Designing a minibinder against D-alanine--poly(phosphoribitol) ligase subunit 2

Our target is the bacterial protein D-alanine--poly(phosphoribitol) ligase subunit 2.

Target sequence: MIPEEIIRNHIAKNILFNDKGYPYSDEASFVEEGIIDSMNVMEMILFVEENFGIEVADEEIIPDNFNSVRKMADYIRRKAPVTVG

Starting minibinder: SERREREEFTLTVRRERPDGEMETYRVRIVINSRIRGDRGRRDVEIDVDGRVREFTVDLDVRGMADARADAIVAFFVIEEILEVIDEIQEEEQ

The two are predicted to dock like this:
Amino acid sequence: MIPEEIIRNHIAKNILFNDKGYPYSDEASFVEEGIIDSMNVMEMILFVEENFGIEVADEEIIPDNFNSVRKMADYIRRKAPVTVG
Amino acid sequence: SERREREEFTLTVRRERPDGEMETYRVRIVINSRIRGDRGRRDVEIDVDGRVREFTVDLDVRGMADARADAIVAFFVIEEILEVIDEIQEEEQ
């Protein structure tokens, strides 16, 4: 399952409470669309750390890394261990 | 108990225009923080080249280090500055 699918399902279930899934584009701004606000951004960061096994440093908590499904997925891919084939 | 702080920052942001030229924006940020119990409220004012915006960042700071709370506030401040810069650039097109 690709990171985008995991992120979409988490947000739909736990933030939007939408059993029909994530209704936005992967490029949609979380802040502009009101999907994520200041009260739930920590839960989003914890979700990323727990589900993808990465550590999010304070200085990495920036819009370019977290303000859409696409941005979060790209961040996760950059942080994932490199597999040497 | 309650903790209150006022912080003011002035900085310069360089951002590429759609035509490829780099543009400079002067940004002033004022943050009035009020932390009570497990809630942290920040009332933010930004001024981007004379365009003023005001907003609030309200956090559940339970078990959260000050540095992490500051990073989350900065996340929303940065997003708003970029939004104002985008508006300026659109109007210049």

Every complex we look at is a computed model, and every binding outcome is a prediction drawn from those models, not a measurement.

1. We begin with A67E+F75M in the binder's helix, and predicted affinity decreases sharply. In the starting design, A67 only grazes target D58, while the F75 ring lies against target I61, I62, P63, F66 and N67, a largely nonpolar patch. The variant cannot be placed reliably on the target, so we have no new contacts to read. Losing the ring may matter, as may putting an acid near target D58. The starting sequence remains our working design.

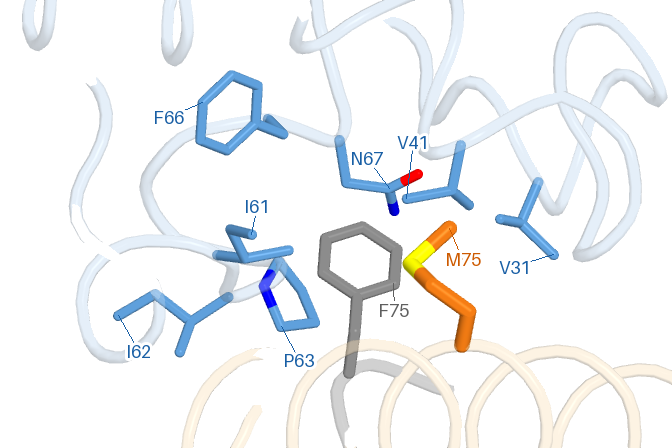
Binder replacement F75M beside target I61, P63 and F66, with the old side chain in gray, the new one in orange and target residues in blue. Here and below, any dashes link polar atoms that lie close in one sampled model; a bond that most other predictions lack is treated as absent in the text.

2. A67K+F75H+I78S gives a far poorer predicted binder. Binder F75 and I78 both rest on target P63, and histidine and serine would offer it a smaller, more polar surface, although the model finds no dependable arrangement. Opposite charges at binder position 67 have now accompanied similar losses, which casts suspicion on the removal of F75 common to both steps.

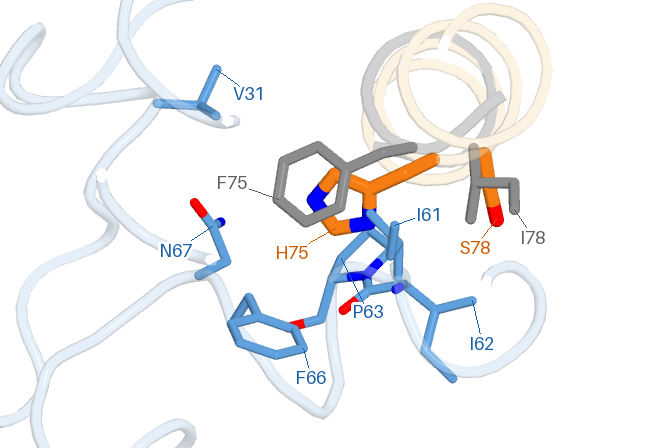
F75H+I78S near target I62, P63 and F66, with the variant superimposed on the earlier design's pose.

3. With V57I+F75N, predicted affinity again decreases steeply. Binder V57, on the fourth strand, just brushes target S38, and isoleucine is a conservative replacement. Asparagine at 75 is more drastic, putting a short amide where a ring covered nonpolar target residues. That seems the likelier cause, but the variant's placement is too uncertain to show it.

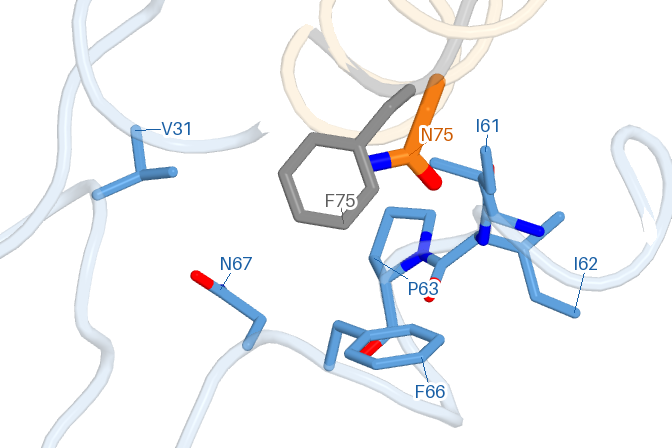
F75N among target I61, P63 and F66, with the variant overlaid on the earlier design's pose.

4. Next is L82Q+E83R, and predicted affinity increases. Binder L82 has no lasting contact, whereas Q82 lightly meets target P63 and D64. Binder E83 holds a negative charge close to target E32, and R83 puts a positive one just within reach of it. Elsewhere, binder R68 gains contact with target M42, and binder F75 loses target N67. Relief of charge repulsion is a plausible explanation, though we cannot separate the replacements. Both enter the working design.

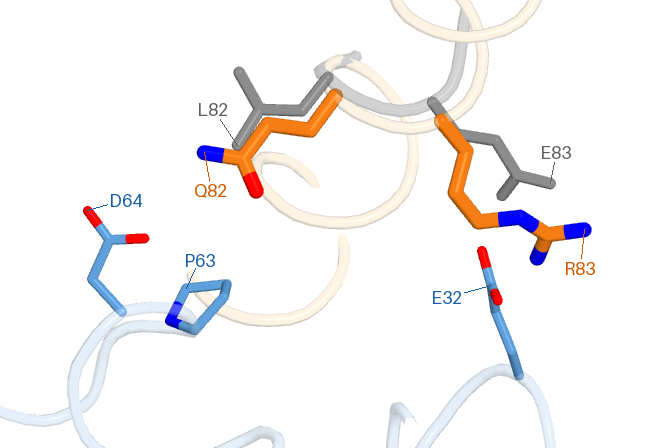
L82Q+E83R with target E32, P63 and D64.

5. E80R, on its own, makes a better predicted binder. Neither side chain at this position keeps a contact with the target. Nearby, binder R83 now settles against target E32, while binder M64 loses target M42 and binder E79 loses its hydrogen bond to target N67. The contacts alone do not explain the gain; exchanging an acid for a base may improve longer-range attraction to this acidic target. We carry R80 forward.

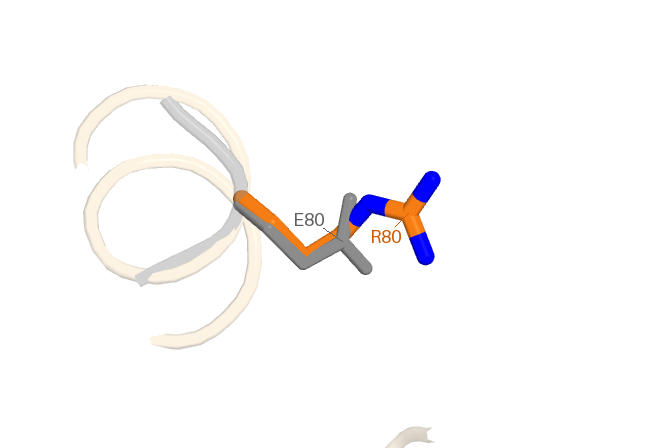
E80R on the binder, with no target residue near enough to be drawn.

6. For A71Y+F75W, we see a large decrease in predicted affinity. Binder A71 fits against target D58 and I61; tyrosine keeps the former but trades the latter for target E59. Binder W75 gives up target I62, reaches target V31 and V41, and hydrogen bonds to target N67, as binder E79 now does too. Binder F76 loses its contact with target I36. The added bulk may disturb the fit despite the new interactions, and we keep neither replacement.

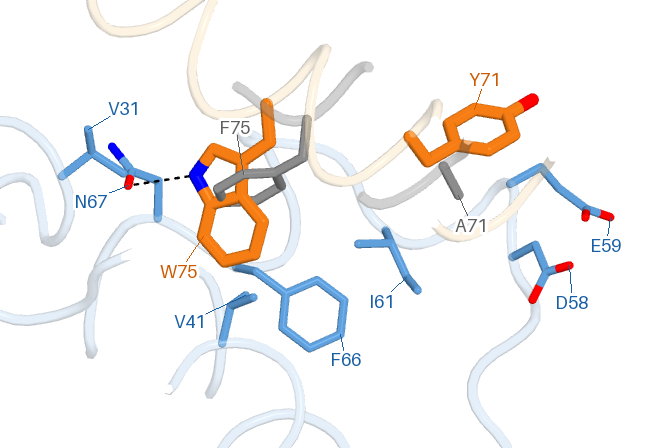
A71Y+F75W with target residues including V31, D58, E59, I61 and N67.

7. F76I+R83Q is a much poorer predicted binder. In the working design, F76 spreads across target V31, I36, D37, S38 and V41, and R83 leans on target E32. The variant has no trustworthy placement. A branched isoleucine probably cannot cover the same surface as a flat ring, and glutamine removes a positive charge, so either could contribute.

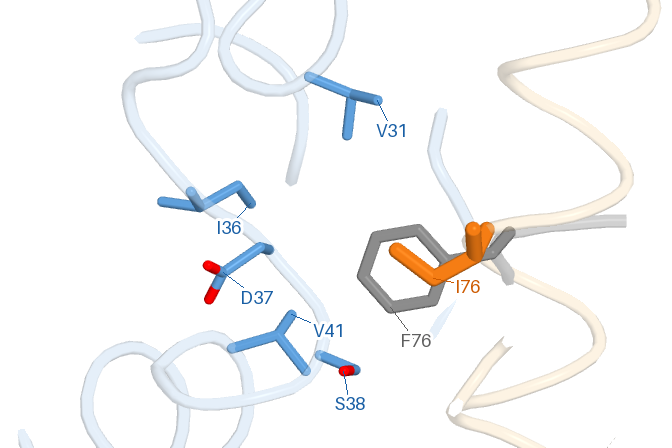
F76I beside target V31, I36, D37, S38 and V41.

8. This step combines D58G+F76W+R83A, and predicted affinity decreases greatly. The binder's own D58 makes a backbone hydrogen bond to target S38, which glycine preserves. Binder W76 meets the same target residues as phenylalanine, while A83 no longer reaches target E32. That lost contact is the visible difference, but a more flexible strand or an oversized ring could also be costly without changing any partners.

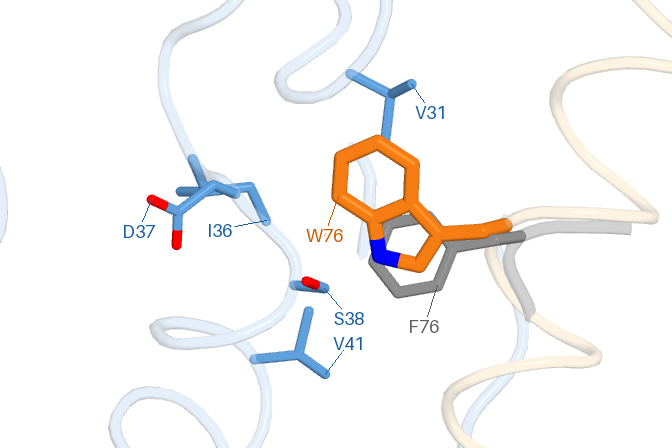
F76W against target V31, I36, D37, S38 and V41.

9. D58E+F75Y+F76Y also yields a far poorer predicted binder. Binder E58 retains the backbone bond to target S38. Binder Y75 keeps the old ring's neighbours, adds target V31, and hydrogen bonds to target N67 and the backbone of target F66. Binder Y76 bonds to the backbone of target D37 and S38 but loses target I36. A hydroxyl must shed water to enter an interface, and these new bonds may not repay that cost.

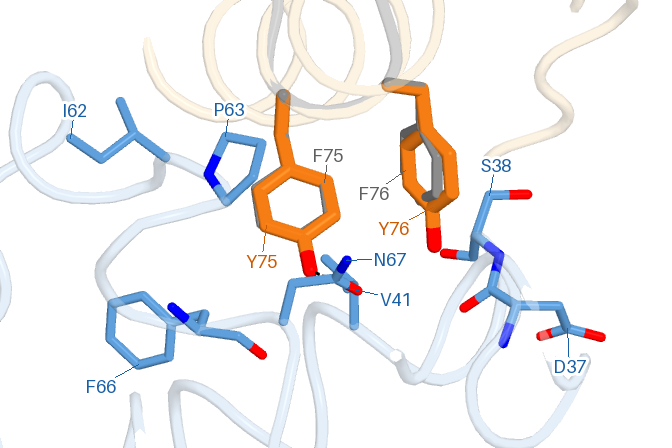
F75Y+F76Y with target residues including D37, S38, F66 and N67.

10. Now F76Y+E79D: predicted affinity decreases by a wide margin. Binder Y76 again exchanges contact with target I36 for hydrogen bonds to the backbone of target D37 and S38. The shorter D79 stays on target V31, bonds to target N67 and no longer sits close to the charge of target E32. Binder M64 and F75 regain target M42 and N67, respectively. These changes look mostly helpful and do not explain the result. Tyrosine at 76 is suspect, but has not been tested alone.

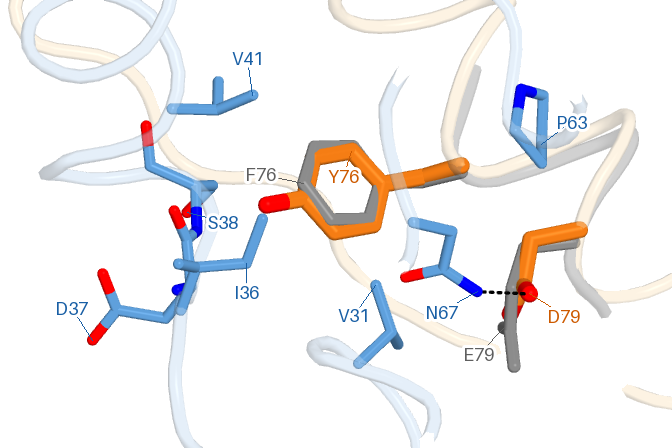
F76Y+E79D near target V31, I36, D37, S38 and N67.

11. With T10N+T12V+R42Y, predicted affinity increases. Binder positions 10 and 12 lie on the first strand and 42 on the third, and none holds a contact with the target before or after. The interface therefore offers no explanation. Valine and tyrosine are generally comfortable in strands, so an effect on the supporting fold is possible, but that is conjecture. All three replacements join the working design.

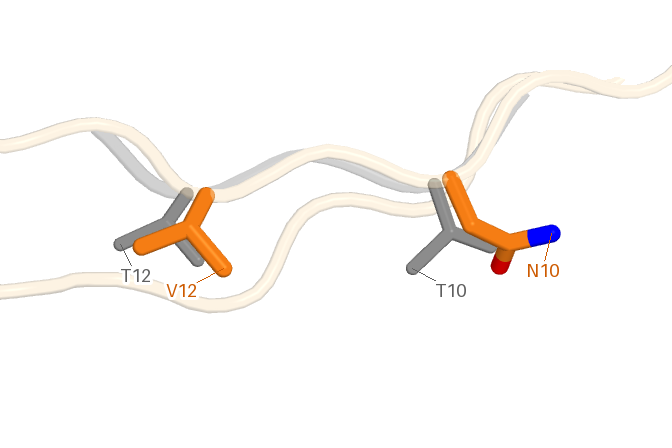
T10N+T12V on the binder, with no target residue close enough to show.

12. R80E+R83D produces a much poorer predicted binder. Binder position 80 still has no regular partner, but at 83 an arginine resting on target E32 becomes an aspartate close to that same negative charge. Restoring acids at both positions runs opposite to steps 4 and 5, and so does the outcome. This supports an electrostatic reading, and both arginines stay.

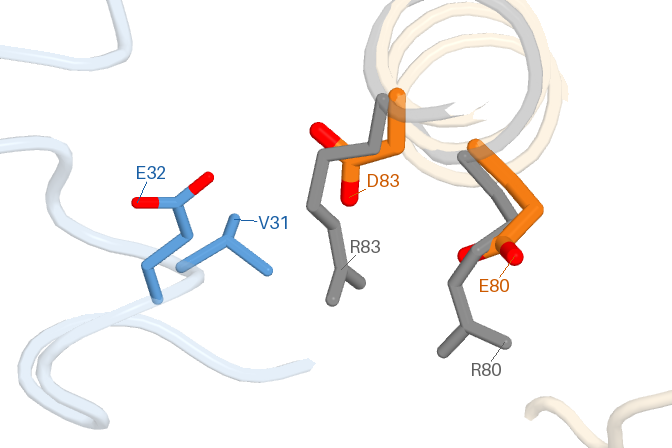
R80E+R83D with target V31 and E32.

13. When we take A71S+F75E+E79N, predicted affinity decreases heavily. In the working design, A71 meets target D58 and I61, F75 covers the patch around target F66, and E79 lies along target V31 and P63. No reliable complex emerges for the variant. Burying glutamate in the ring's nonpolar site would probably outweigh any benefit from removing the binder's acid at 79, near target E32.

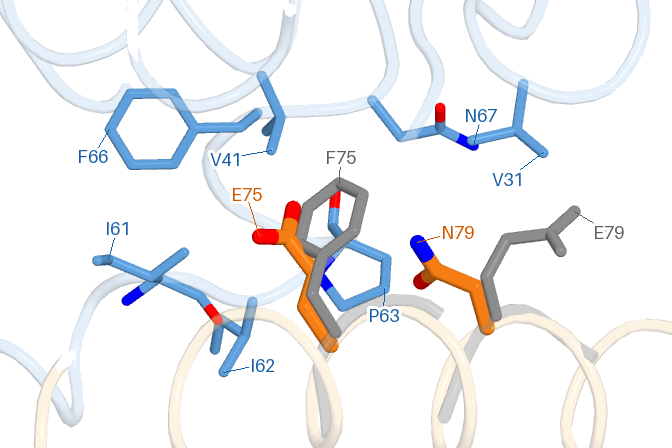
F75E+E79N near target V31, P63 and F66, with the variant set onto the earlier design's pose.

14. Here F75M comes alone, and it is a far poorer predicted binder. Methionine still lies against target I61, I62 and P63, but loses target F66. This isolates the importance of binder F75 and suggests that being nonpolar is not enough: a flexible chain seems unable to match the broad ring and its contact with another aromatic residue. This replacement could also account for the loss in step 1.

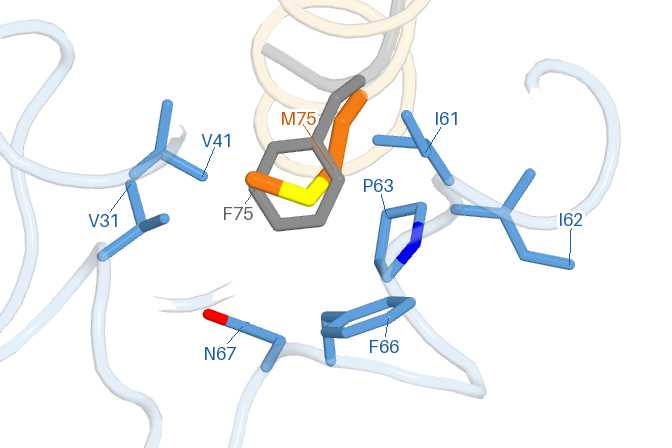
F75M among target I61, I62, P63 and F66.

15. F75V+I78V brings another large decrease in predicted affinity. Both original binder side chains contact target P63, and F75 extends to target I61, I62 and F66. The valines preserve nonpolar character but shorten the reach. The model cannot settle on a placement, so an underfilled interface is our inference, consistent with the preceding step.

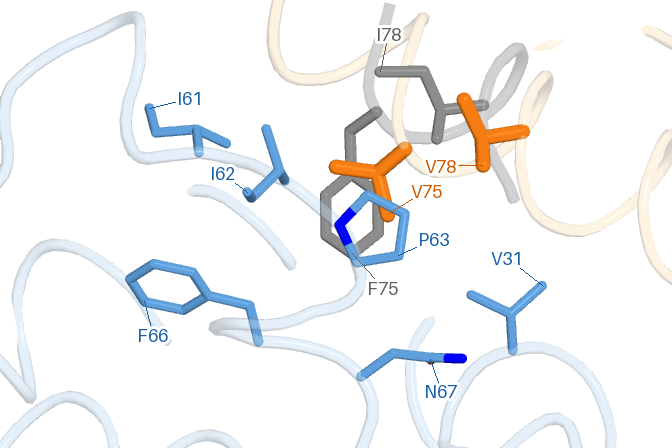
F75V+I78V beside target I61, I62, P63 and F66.

16. R68V leaves predicted affinity essentially unchanged. Binder R68 lies against target M42, D58 and I61, forms a salt bridge with that aspartate, and hydrogen bonds to the backbone of target V56. Valine merely skims target M42 and D58. The lost contacts would suggest a penalty; perhaps arginine's interactions only just repay the cost of dehydrating and immobilizing it. The working design keeps R68.

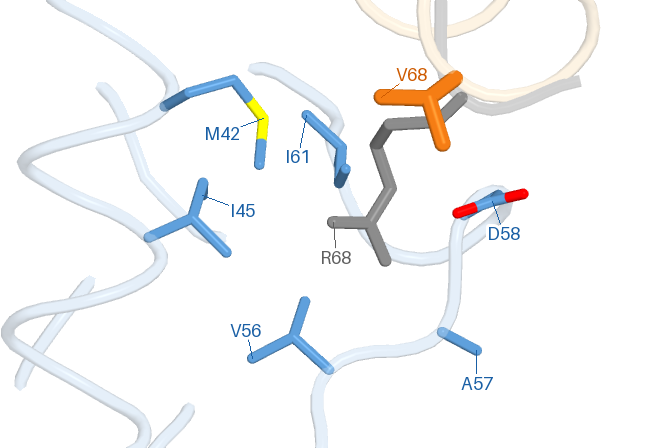
R68V with target residues including M42, V56, D58 and I61.

17. F75M+R83T gives a much poorer predicted binder. It removes both the binder ring that meets target F66 and the arginine that meets target E32, and the variant has no dependable position on the target. Since F75M alone produces a large loss, we cannot tell what threonine adds. Neither replacement is kept.

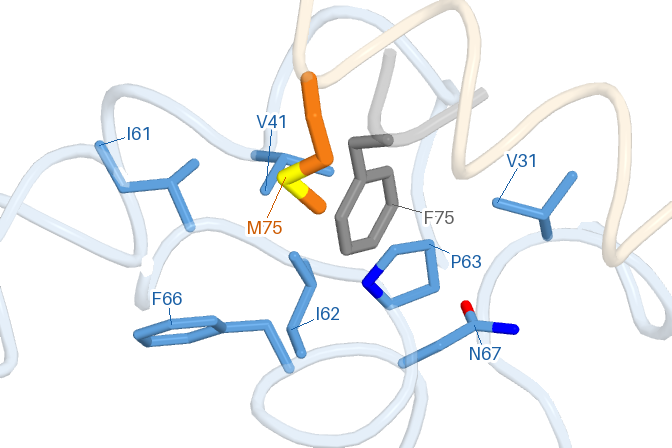
F75M near target I61, I62, P63 and F66.

The best design overall is the working design from step 11, carrying T10N+T12V+R42Y+E80R+L82Q+E83R. It is a far better predicted binder than the start, and its interface is modelled with confidence.

Final sequence: SERREREEFNLVVRRERPDGEMETYRVRIVINSRIRGDRGRYDVEIDVDGRVREFTVDLDVRGMADARADAIVAFFVIERIQRVIDEIQEEEQ

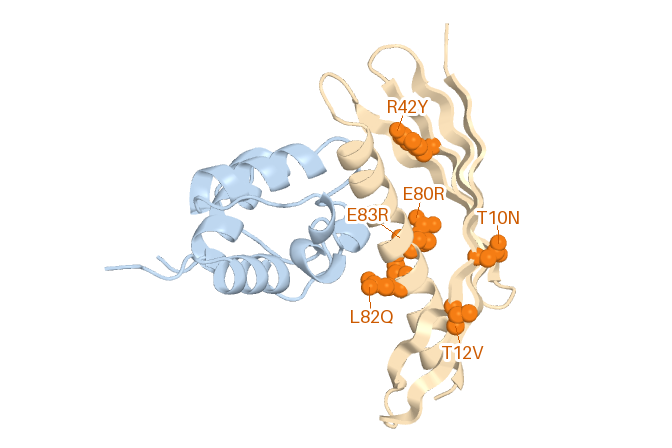
The whole final complex, with the target in pale blue, the binder in pale orange and side chains that differ from the start as orange spheres.

So what does this target want? The predictions favor a helix presenting two phenylalanines: binder F75 against target I61, I62, P63 and F66, and binder F76 against target V31, D37, S38 and V41. Every variant that changes either fares much worse, though only F75 is tested alone. Around them, the best design keeps a small A71 and nonpolar I72 and I78, which meet target I61, V41 and P63, respectively. Binder position 58 bonds to target S38 through its backbone with every side chain tried, while binder R68, for all its contacts, can become valine with little predicted effect.

The predictions also favor arginine at binder position 80 and, introduced together with Q82, at 83 beside target E32. They favor the binder's N10, V12 and Y42 as a group, for reasons the contacts do not reveal. They argue against acids at binder positions 80 and 83, and against making either phenylalanine smaller, bulkier or more polar, even when the replacement offers new hydrogen bonds.